# Editing an Antibody Against an ArnR1-like Protein

The target is an ArnR1-like winged helix-turn-helix domain-containing protein from unclassified Candidatus Bathyarchaeota.

Target sequence: MIEEKDPINSAVLVSKRSRLEIYLDVLQAIANGTSKATRIMYSANLSWKPLKETLTFLTEKGLIEVKKSRKSKRYYITPKGLRVLEYFKKLQEKIFSSS

Starting antibody Fv, numbered sequentially along each chain: VH: EVQLLESGPELVRLGASVKVSCKASGYSFTYSFMYWVKQSHGKSLEWIGYITAQNDYASYNQKFKGKATLTVDKSSSTAFMHLNSLTSEDSAVYYCARFDPSSYYGETKFYWGQGTSVTVSS VL: DIVMTQAAPSVPVTPGESVSISCRSSKSLLLFFGEHELYWFLQRPGQSPQLLIYRASNRGSGVPDRFSGSGSGTAFTLRISKVEAEDVGVYYCMQAVDYPLTFGGGTKLDVK

A model of the two together, with the target as the first chain:
Amino acid sequence: MIEEKDPINSAVLVSKRSRLEIYLDVLQAIANGTSKATRIMYSANLSWKPLKETLTFLTEKGLIEVKKSRKSKRYYITPKGLRVLEYFKKLQEKIFSSS
Amino acid sequence: EVQLLESGPELVRLGASVKVSCKASGYSFTYSFMYWVKQSHGKSLEWIGYITAQNDYASYNQKFKGKATLTVDKSSSTAFMHLNSLTSEDSAVYYCARFDPSSYYGETKFYWGQGTSVTVSS
Amino acid sequence: DIVMTQAAPSVPVTPGESVSISCRSSKSLLLFFGEHELYWFLQRPGQSPQLLIYRASNRGSGVPDRFSGSGSGTAFTLRISKVEAEDVGVYYCMQAVDYPLTFGGGTKLDVK
């Protein structure tokens, strides 16, 4: 049994995340209360360009909202976004826990 | 059991302000969305906005921006709606409601307060 | 905003009869995973609304099986078989695809 993830395999799996998995990781970070882009970037293990594209997409789909102030943008999960996140969590659970 | 208890009826003058409360029990207030809905006499329901206690974020129907302000007090599990600059168009019954979209797999739960009647008089 | 239309403002009915209430949306209510974010509420006289049907076709807890929901895309129906006197009230559809959440204008079920 592998008791811990191989760091190289973990990095490859993270770099090989599907676009959907990236969206869900970002959505989850925001759902956990992270609202600043730099904090979301760190939490979701993304560089700036893919993060910006993801935040734009999630905003366009109404899964998150942006609140702009003079000095910053903050991102907040919507009820629709939370529901989407829970749907995918449950789908993953069903697919990967079949016996 | 989820319960939403709203404050009592309000009779207020034109141009005044009013604050309606909604005390929640029976669920995790911090991780839930609280919705507010207006029902004018003889008319349908209008969604005002929602607030989450997790980070005090409120989102508004554009129609009610500047009219309504939503806040929460986590320590008392109470949501508040403040209406300013009241006109006769603001006379209505106001509901708080809890809608739990995170229960998609199971039964969706949707709970309503008993309603707070606000009457704006001249 | 998604416009929700209930074409019939009222429907008279005699207990024991069946009735259907229609609701249309200006935009598809299909969300991810093939679910429609369409909800039906009953507001009995002097009461708060109560949930009847969630996600177009699922009965809420404690809702009698004479209530059923159907439809897809932009057209939805609430059916009440064997109407009872306690079913009097106004029936609203609501969409939860986009914000603001929007409701139909209501259909009053006038039960003798």
């Amino acid at each position: 049994m592998i008791e811990e993830k191989d760091p190289i395999n973990s990095a490859v799996l993270v770099s090989k995340r599907s676009r959907l998995e990236i969206y869900l990781d970002v959505l989850q970070a925001i759902a956990n209360g992270t609202s600043k882009a730099t904090r979301i970037m760190y939490s979701a293990n993304l560089s700036w360009k893919p993060l910006k594209e993801t935040l734009t997409f999630l905003t366009e789909k109404g899964l998150i909202e942006v609140k702009k102030s003079r000095k910053s943008k903050r991102y907040y999960i919507t009820p629709k976004g939370l529901r989407v996140l829970e749907y995918f969590k449950k789908l993953q659970e069903k697919i990967f826990s079949s016996s | 059991e989820v319960q939403l208890l709203e404050s009592g009826p309000e009779l207020v003058r034109l141009g005044a302000s009013v604050k309606v409360s909604c005390k929640a029990s029976g669920y995790s207030f911090t991780y839930s969305f609280m919705y507010w809905v207006k029902q004018s006499h003889g008319k349908s329901l209008e969604w005002i906005g929602y607030i989450t206690a997790q980070n005090d974020y409120a989102s508004y129907n554009q129609k009610f921006k500047g009219k309504a302000t939503l806040t929460v007090d986590k320590s008392s599990s109470t949501a508040f709606m403040h209406l300013n600059s009241l006109t006769s168009e603001d006379s209505a019954v106001y509901y708080c409601a809890r809608f739990d979209p995170s229960s998609y797999y199971g039964e969706t739960k949707f709970y309503w307060g008993q309603g707070t009647s606000v009457t704006v008089s001249s | 905003d998604i416009v929700m239309t209930q074409a019939a403002p009222s429907v008279p009915v005699t207990p024991g009869e069946s009735v259907s209430i229609s609701c249309r949306s200006s935009k598809s209510l299909l969300l991810f995973f093939g679910e429609h974010e369409l909800y039906w509420f009953l507001q009995r006289p002097g009461q708060s609304p109560q949930l009847l049907i969630y996600r177009a076709s699922n009965r809420g807890s404690g809702v009698p099986d004479r209530f059923s929901g159907s439809g897809s895309g932009t057209a939805f129906t609430l059916r009440i078989s064997k109407v009872e006197a306690e079913d009097v009230g106004v029936y609203y559809c609501m969409q939860a695809v986009d914000y603001p959440l929007t409701f139909g204008g209501g259909t009053k079920l006038d039960v003798k």

However plausible they seem, the structures and binding effects described here are computed predictions, and none has been measured.

## Variant 1

Problem: With the starting design as our template, what follows from VH Y57→P and S102→N, plus VL Y39→S and Y99→H?

Solution: The modelled interface deteriorates sharply, so the template stays. VH Y57 originally hydrogen-bonds to target E65 and rests against target K67 and Y76. Proline cannot donate that bond and may distort the loop, but the variant has no reliable pose to show which edit matters.

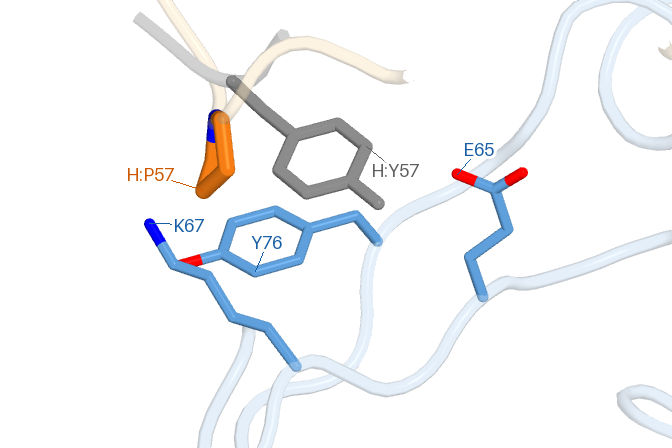
VH Y57→P, overlaid on the template's pose near target E65, K67 and Y76, with the old side chain gray, the new orange and the target blue. The close-ups each come from a single predicted structure, whose polar contacts are dashed; the discussion ignores those that don't recur across predictions.

## Variant 2

Problem: What about VH Y57→H and S103→L, with VL L29→V and V97→L?

Solution: These edits are predicted to strengthen binding, and the variant becomes the template. VH H57 keeps the hydrogen bond to target E65 and the contact with target Y76, suggesting that a smaller polar ring suffices. The other edited residues make little or no contact, while VL F32 and E35 gain packing against target F88 and Y87, respectively. No single edit can take the credit.

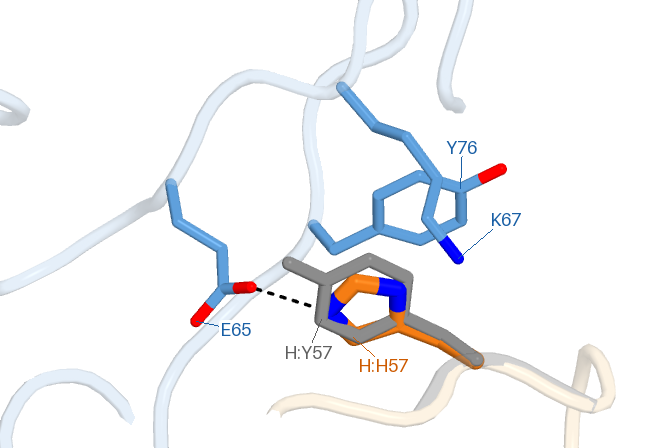
VH Y57→H beside target E65, K67 and Y76.

## Variant 3

Problem: How do VH T30→K, P101→F and G106→S fare?

Solution: Predicted binding hardly changes, and we keep the template. VH F101 gains a backbone hydrogen bond to target R83, and nearby loop residues bond to target E86. Losses may offset this, including the bond from VH Y50 to target E65.

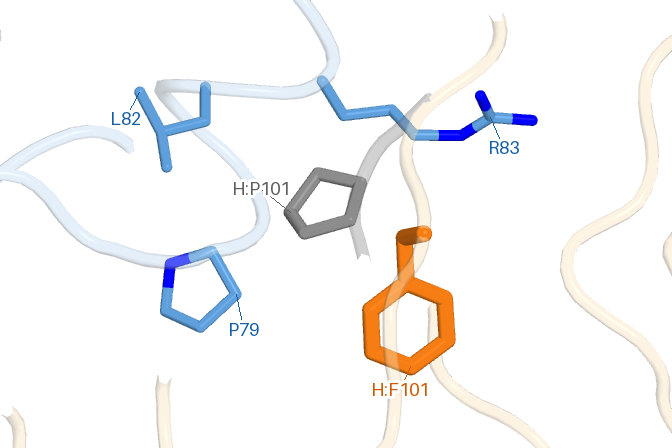
VH P101→F beside target P79, L82 and R83.

## Variant 4

Problem: What happens with VH N55→V and H57→I, plus VL E35→I?

Solution: This variant is expected to be a weaker binder and is set aside. All three positions still lie against the target, but VH I57 cannot hydrogen-bond to target E65. Losing that polar partner plausibly outweighs new backbone bonds elsewhere.

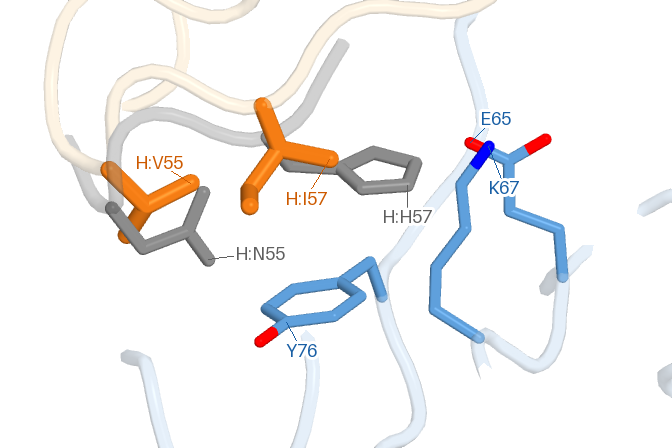
VH H57→I and N55→V near target E65, K67 and Y76.

## Variant 5

Problem: What would you expect from VH D56→G, L103→S and Y105→D?

Solution: The modelled interface holds about level, leaving the template in place. VH position 105 gives up its contacts with target K90 and K94, so that packing seems dispensable. The other two positions contribute little contact before or after.

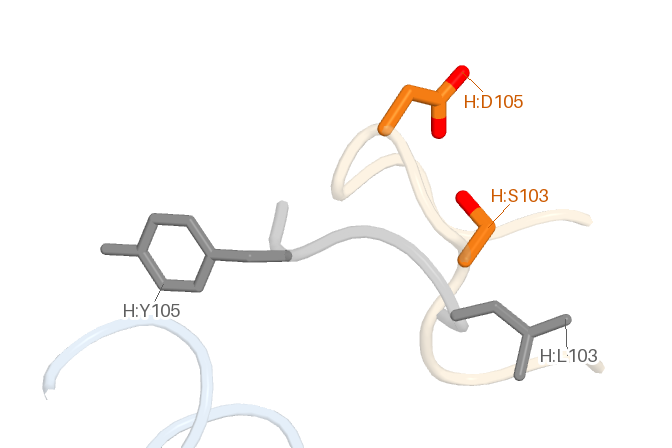
VH Y105→D and L103→S, with the template overlaid on the new pose and no target residue close enough to draw.

## Variant 6

Problem: Where do VH F33→L and S59→N, with VL D98→R, take us?

Solution: They are predicted to weaken binding greatly and are dropped. In the template, VH F33 covers target T78, P79 and L82, VH S59 bonds to target E65, and VL D98 forms a salt bridge with target K80. Arginine could repel that lysine, but the variant cannot be placed reliably, so the cause remains open.

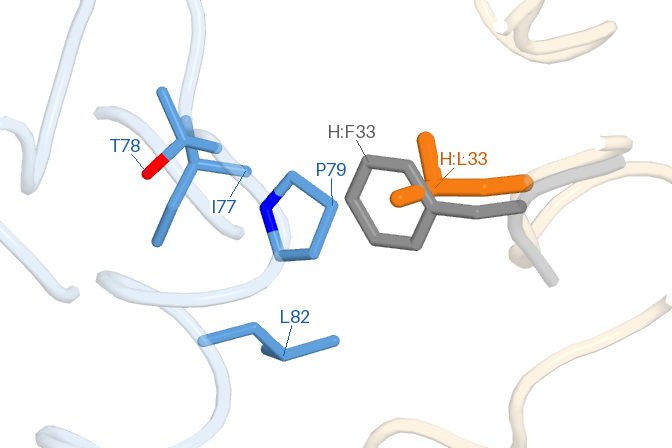
VH F33→L, overlaid on the template's pose near target I77, T78, P79 and L82.

## Variant 7

Problem: Suppose VH T30→K and G106→S return, now with VL Y99→K. What changes?

Solution: The modelled interface improves, giving us a new template. VL position 99 trades packing against target P79 for a salt bridge with target E65. VH K30 makes no stable contact, and VH S106 only grazes target E86. The charge pair is the likeliest explanation, although the lysine is never tested alone.

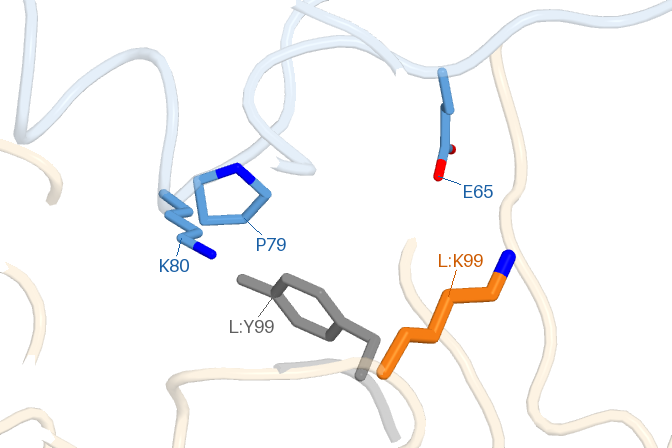
VL Y99→K beside target E65, P79 and K80.

## Variant 8

Problem: How does the template respond to VH N55→V and S59→Y, plus VL K99→N?

Solution: We expect a much weaker binder and retain the template. Target E65 loses both its salt bridge with VL K99 and its hydrogen bond from VH S59. The bulky tyrosine merely leans against it, probably a poor exchange for a carboxylate. VH V55 still meets target Y76, while VH Q54 loses its bond to the backbone of target A31.

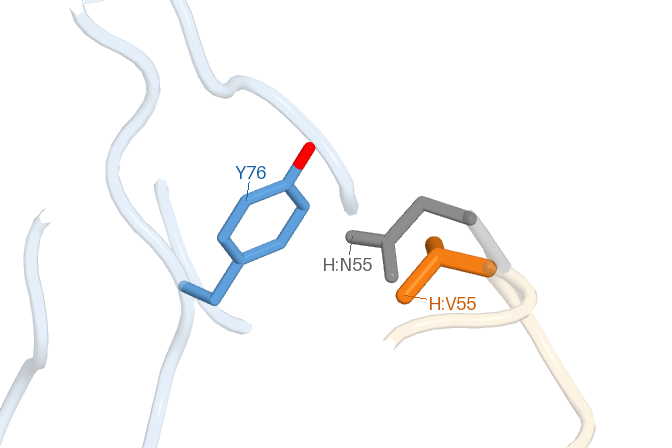
VH N55→V beside target Y76.

## Variant 9

Problem: What comes of VH T108→A with VL E37→F and L97→F?

Solution: Binding is predicted to stay much the same, and the edits are not kept. VL F37 replaces a salt bridge to target R83 with packing, but VL E35 takes over the pairing, which may compensate. VL F97 adds packing and a backbone hydrogen bond to target K80.

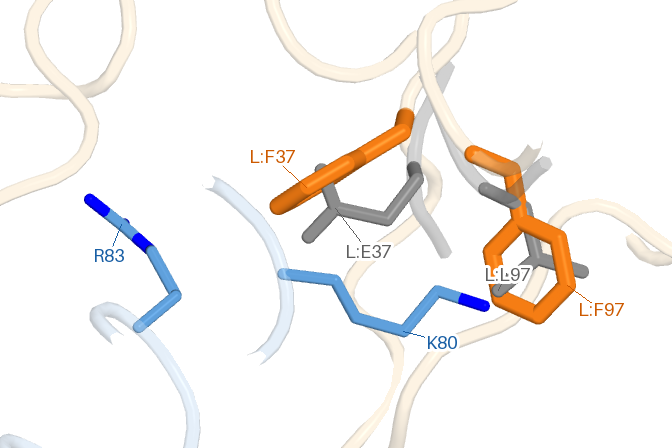
VL E37→F and L97→F near target K80 and R83.

## Variant 10

Problem: What do VH Y50→W and Q54→T, with VL K99→Y, do?

Solution: The modelled interface deteriorates, so the template stands. VH W50 spreads across target E65, T78 and P79 but loses the hydrogen bond to that glutamate, and VL Y99 loses the salt bridge. VH T54 also lacks the bond to the backbone of target A31. Broader packing apparently cannot replace these polar contacts.

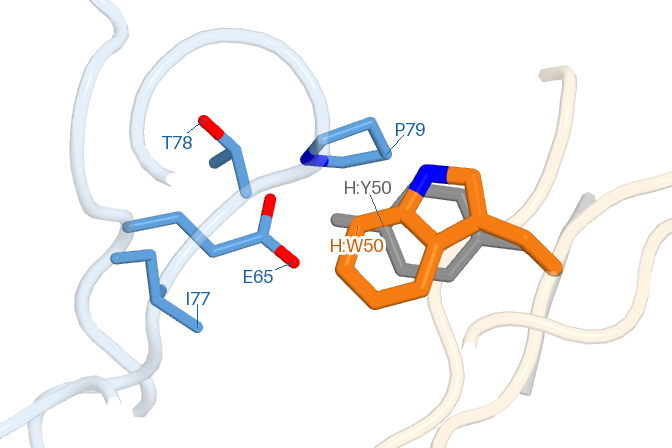
VH Y50→W beside target E65, I77, T78 and P79.

## Variant 11

Problem: How about VH Q54→M with VL L31→F and E35→D?

Solution: This is expected to be a comparable binder, and the template remains. VH M54 exchanges a hydrogen bond for packing along target A31, N32 and G33, suggesting that this bond is replaceable. VL F31 stays against target K80, and VL D35 pairs with target R83, without an evident net gain.

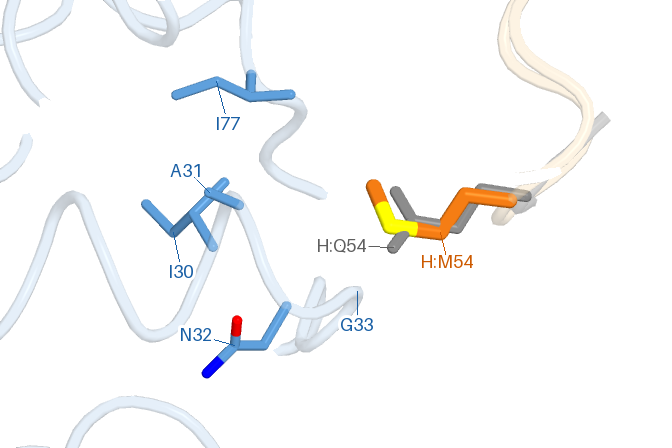
VH Q54→M near target A31, N32 and G33.

## Variant 12

Problem: What is the effect of VH L103→I with VL F33→P and R55→S?

Solution: The variant is expected to be a stronger binder and becomes the template. VH I103 nestles against target R83, E86 and Y87, with a backbone hydrogen bond to the glutamate, where leucine made only glancing contact. VL R55→S removes a positive charge near target R83, which gains a salt bridge with VL E35. Closer packing and less repulsion may both help, even as VL P33 largely lets go of target Y87.

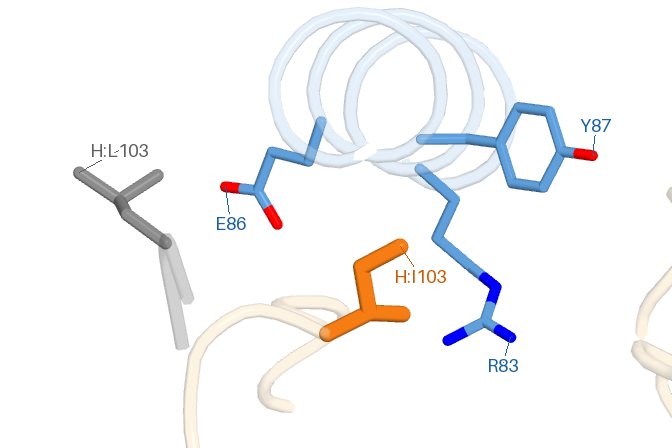
VH L103→I near target R83, E86 and Y87, with the earlier template overlaid on the new pose.

## Variant 13

Problem: What follows from VH P101→F, I103→L and Y104→D?

Solution: Little changes in predicted binding, so we keep the template. VH positions 101 and 103 lose their backbone hydrogen bonds and some packing. A salt bridge from VH D104 to target K89 and new contacts with target L82 may make up the difference.

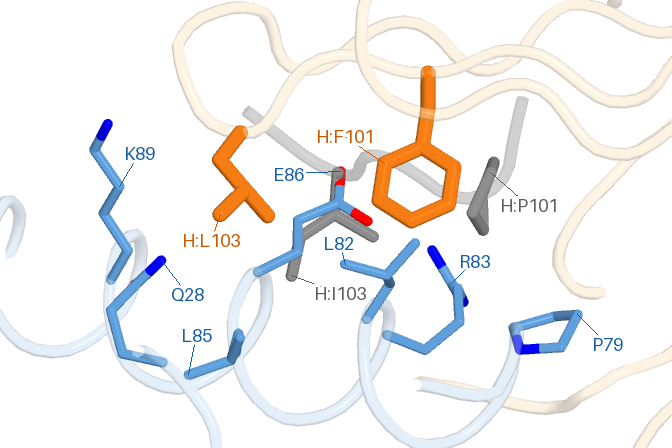
VH P101→F and I103→L near target P79, L82, R83 and E86, with the template overlaid on the new pose.

## Variant 14

Problem: How would you judge VH S59→K, S102→W and Y104→H?

Solution: Together they are predicted to weaken binding and are discarded. VH K59 reaches target E65 but forms no salt bridge, and VH W102 only rests against target E86. Both serines' hydrogen bonds vanish, and VH H104 loses stable contact. Small polar side chains seem to suit the two serine sites better.

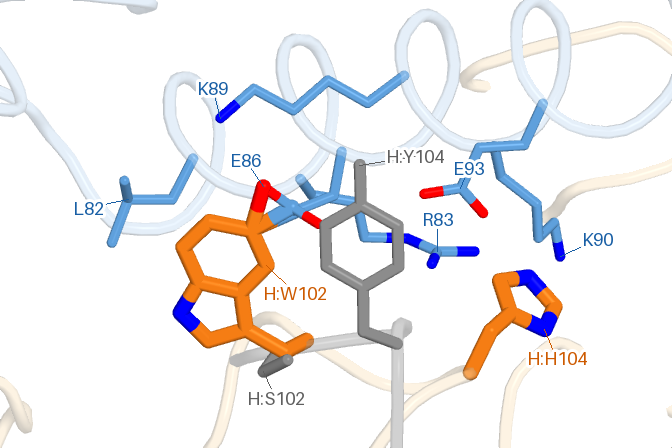
VH S102→W and Y104→H near target R83, E86, K89 and K90.

## Variant 15

Problem: What results from VH Y50→L, H57→L and Y104→E?

Solution: The modelled interface deteriorates severely, and the template is unchanged. Both leucines retain packing, but neither can hydrogen-bond to target E65. That probably costs more than the new salt bridge between VH E104 and target K90 returns.

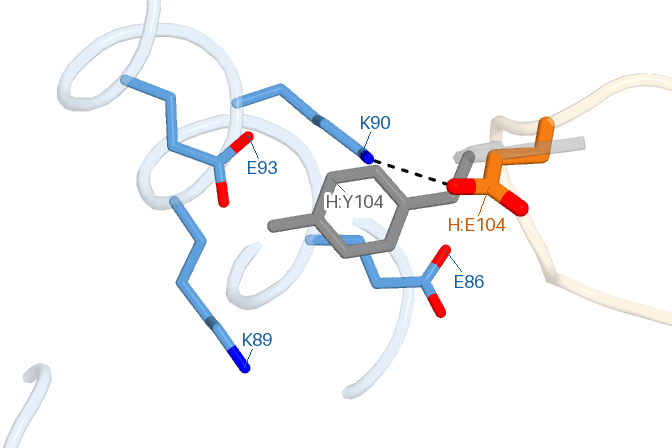
VH Y104→E beside target E86, K89, K90 and E93.

## Variant 16

Problem: What happens with VH Y104→K, plus VL E37→Q and Y39→D?

Solution: Expected binding is about the same, and the template stays. VL Q37 holds target R83 by a hydrogen bond instead of a salt bridge, while VH K104 and VL D39 make no stable contact. New packing against target P79 and L82 may balance the losses around the VH CDR3 loop.

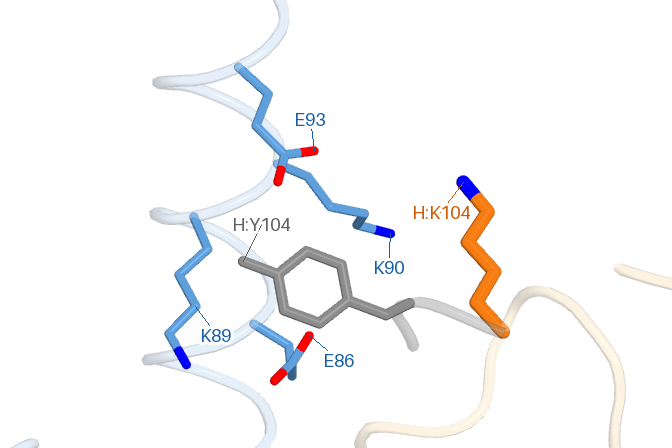
VH Y104→K with target E86, K89, K90 and E93.

## What the target wants

The best design is variant 12, which also carries the edits of variants 2 and 7. It is expected to be a much stronger binder than the start, although its modelled interface is only moderately certain.

Final sequence: VH: EVQLLESGPELVRLGASVKVSCKASGYSFKYSFMYWVKQSHGKSLEWIGYITAQNDHASYNQKFKGKATLTVDKSSSTAFMHLNSLTSEDSAVYYCARFDPSIYYSETKFYWGQGTSVTVSS VL: DIVMTQAAPSVPVTPGESVSISCRSSKSVLLFPGEHELYWFLQRPGQSPQLLIYSASNRGSGVPDRFSGSGSGTAFTLRISKVEAEDVGVYYCMQALDKPLTFGGGTKLDVK

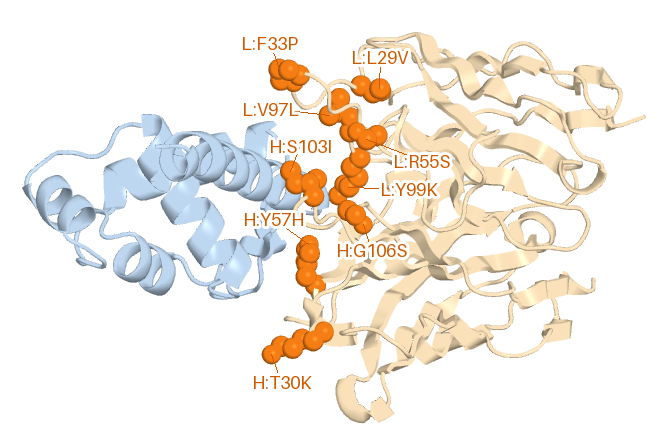
The final complex, with the target pale blue, the binder pale orange and side chains that differ from the start as orange spheres.

Above all, the predictions favor polar partners around target E65: hydrogen bonds from VH Y50, H57 and S59, and a salt bridge from VL K99. Along the target helix, they favor VH F33 and P101 against target P79, a small donor at VH S102 for target E86, and branched, hydrophobic VH I103 against target R83 and Y87. Acidic VL D98 meets target K80, while VL E35 and E37 meet target R83, with neutral VL S55 nearby. VH positions 101, 104 and 105 and VL position 37 appear to tolerate change.

Because the edits come in groups, these preferences are inferences. The predictions argue against positive charge near target K80 or R83 and, most consistently, against trading the polar contacts of target E65 for bulk or hydrophobic packing.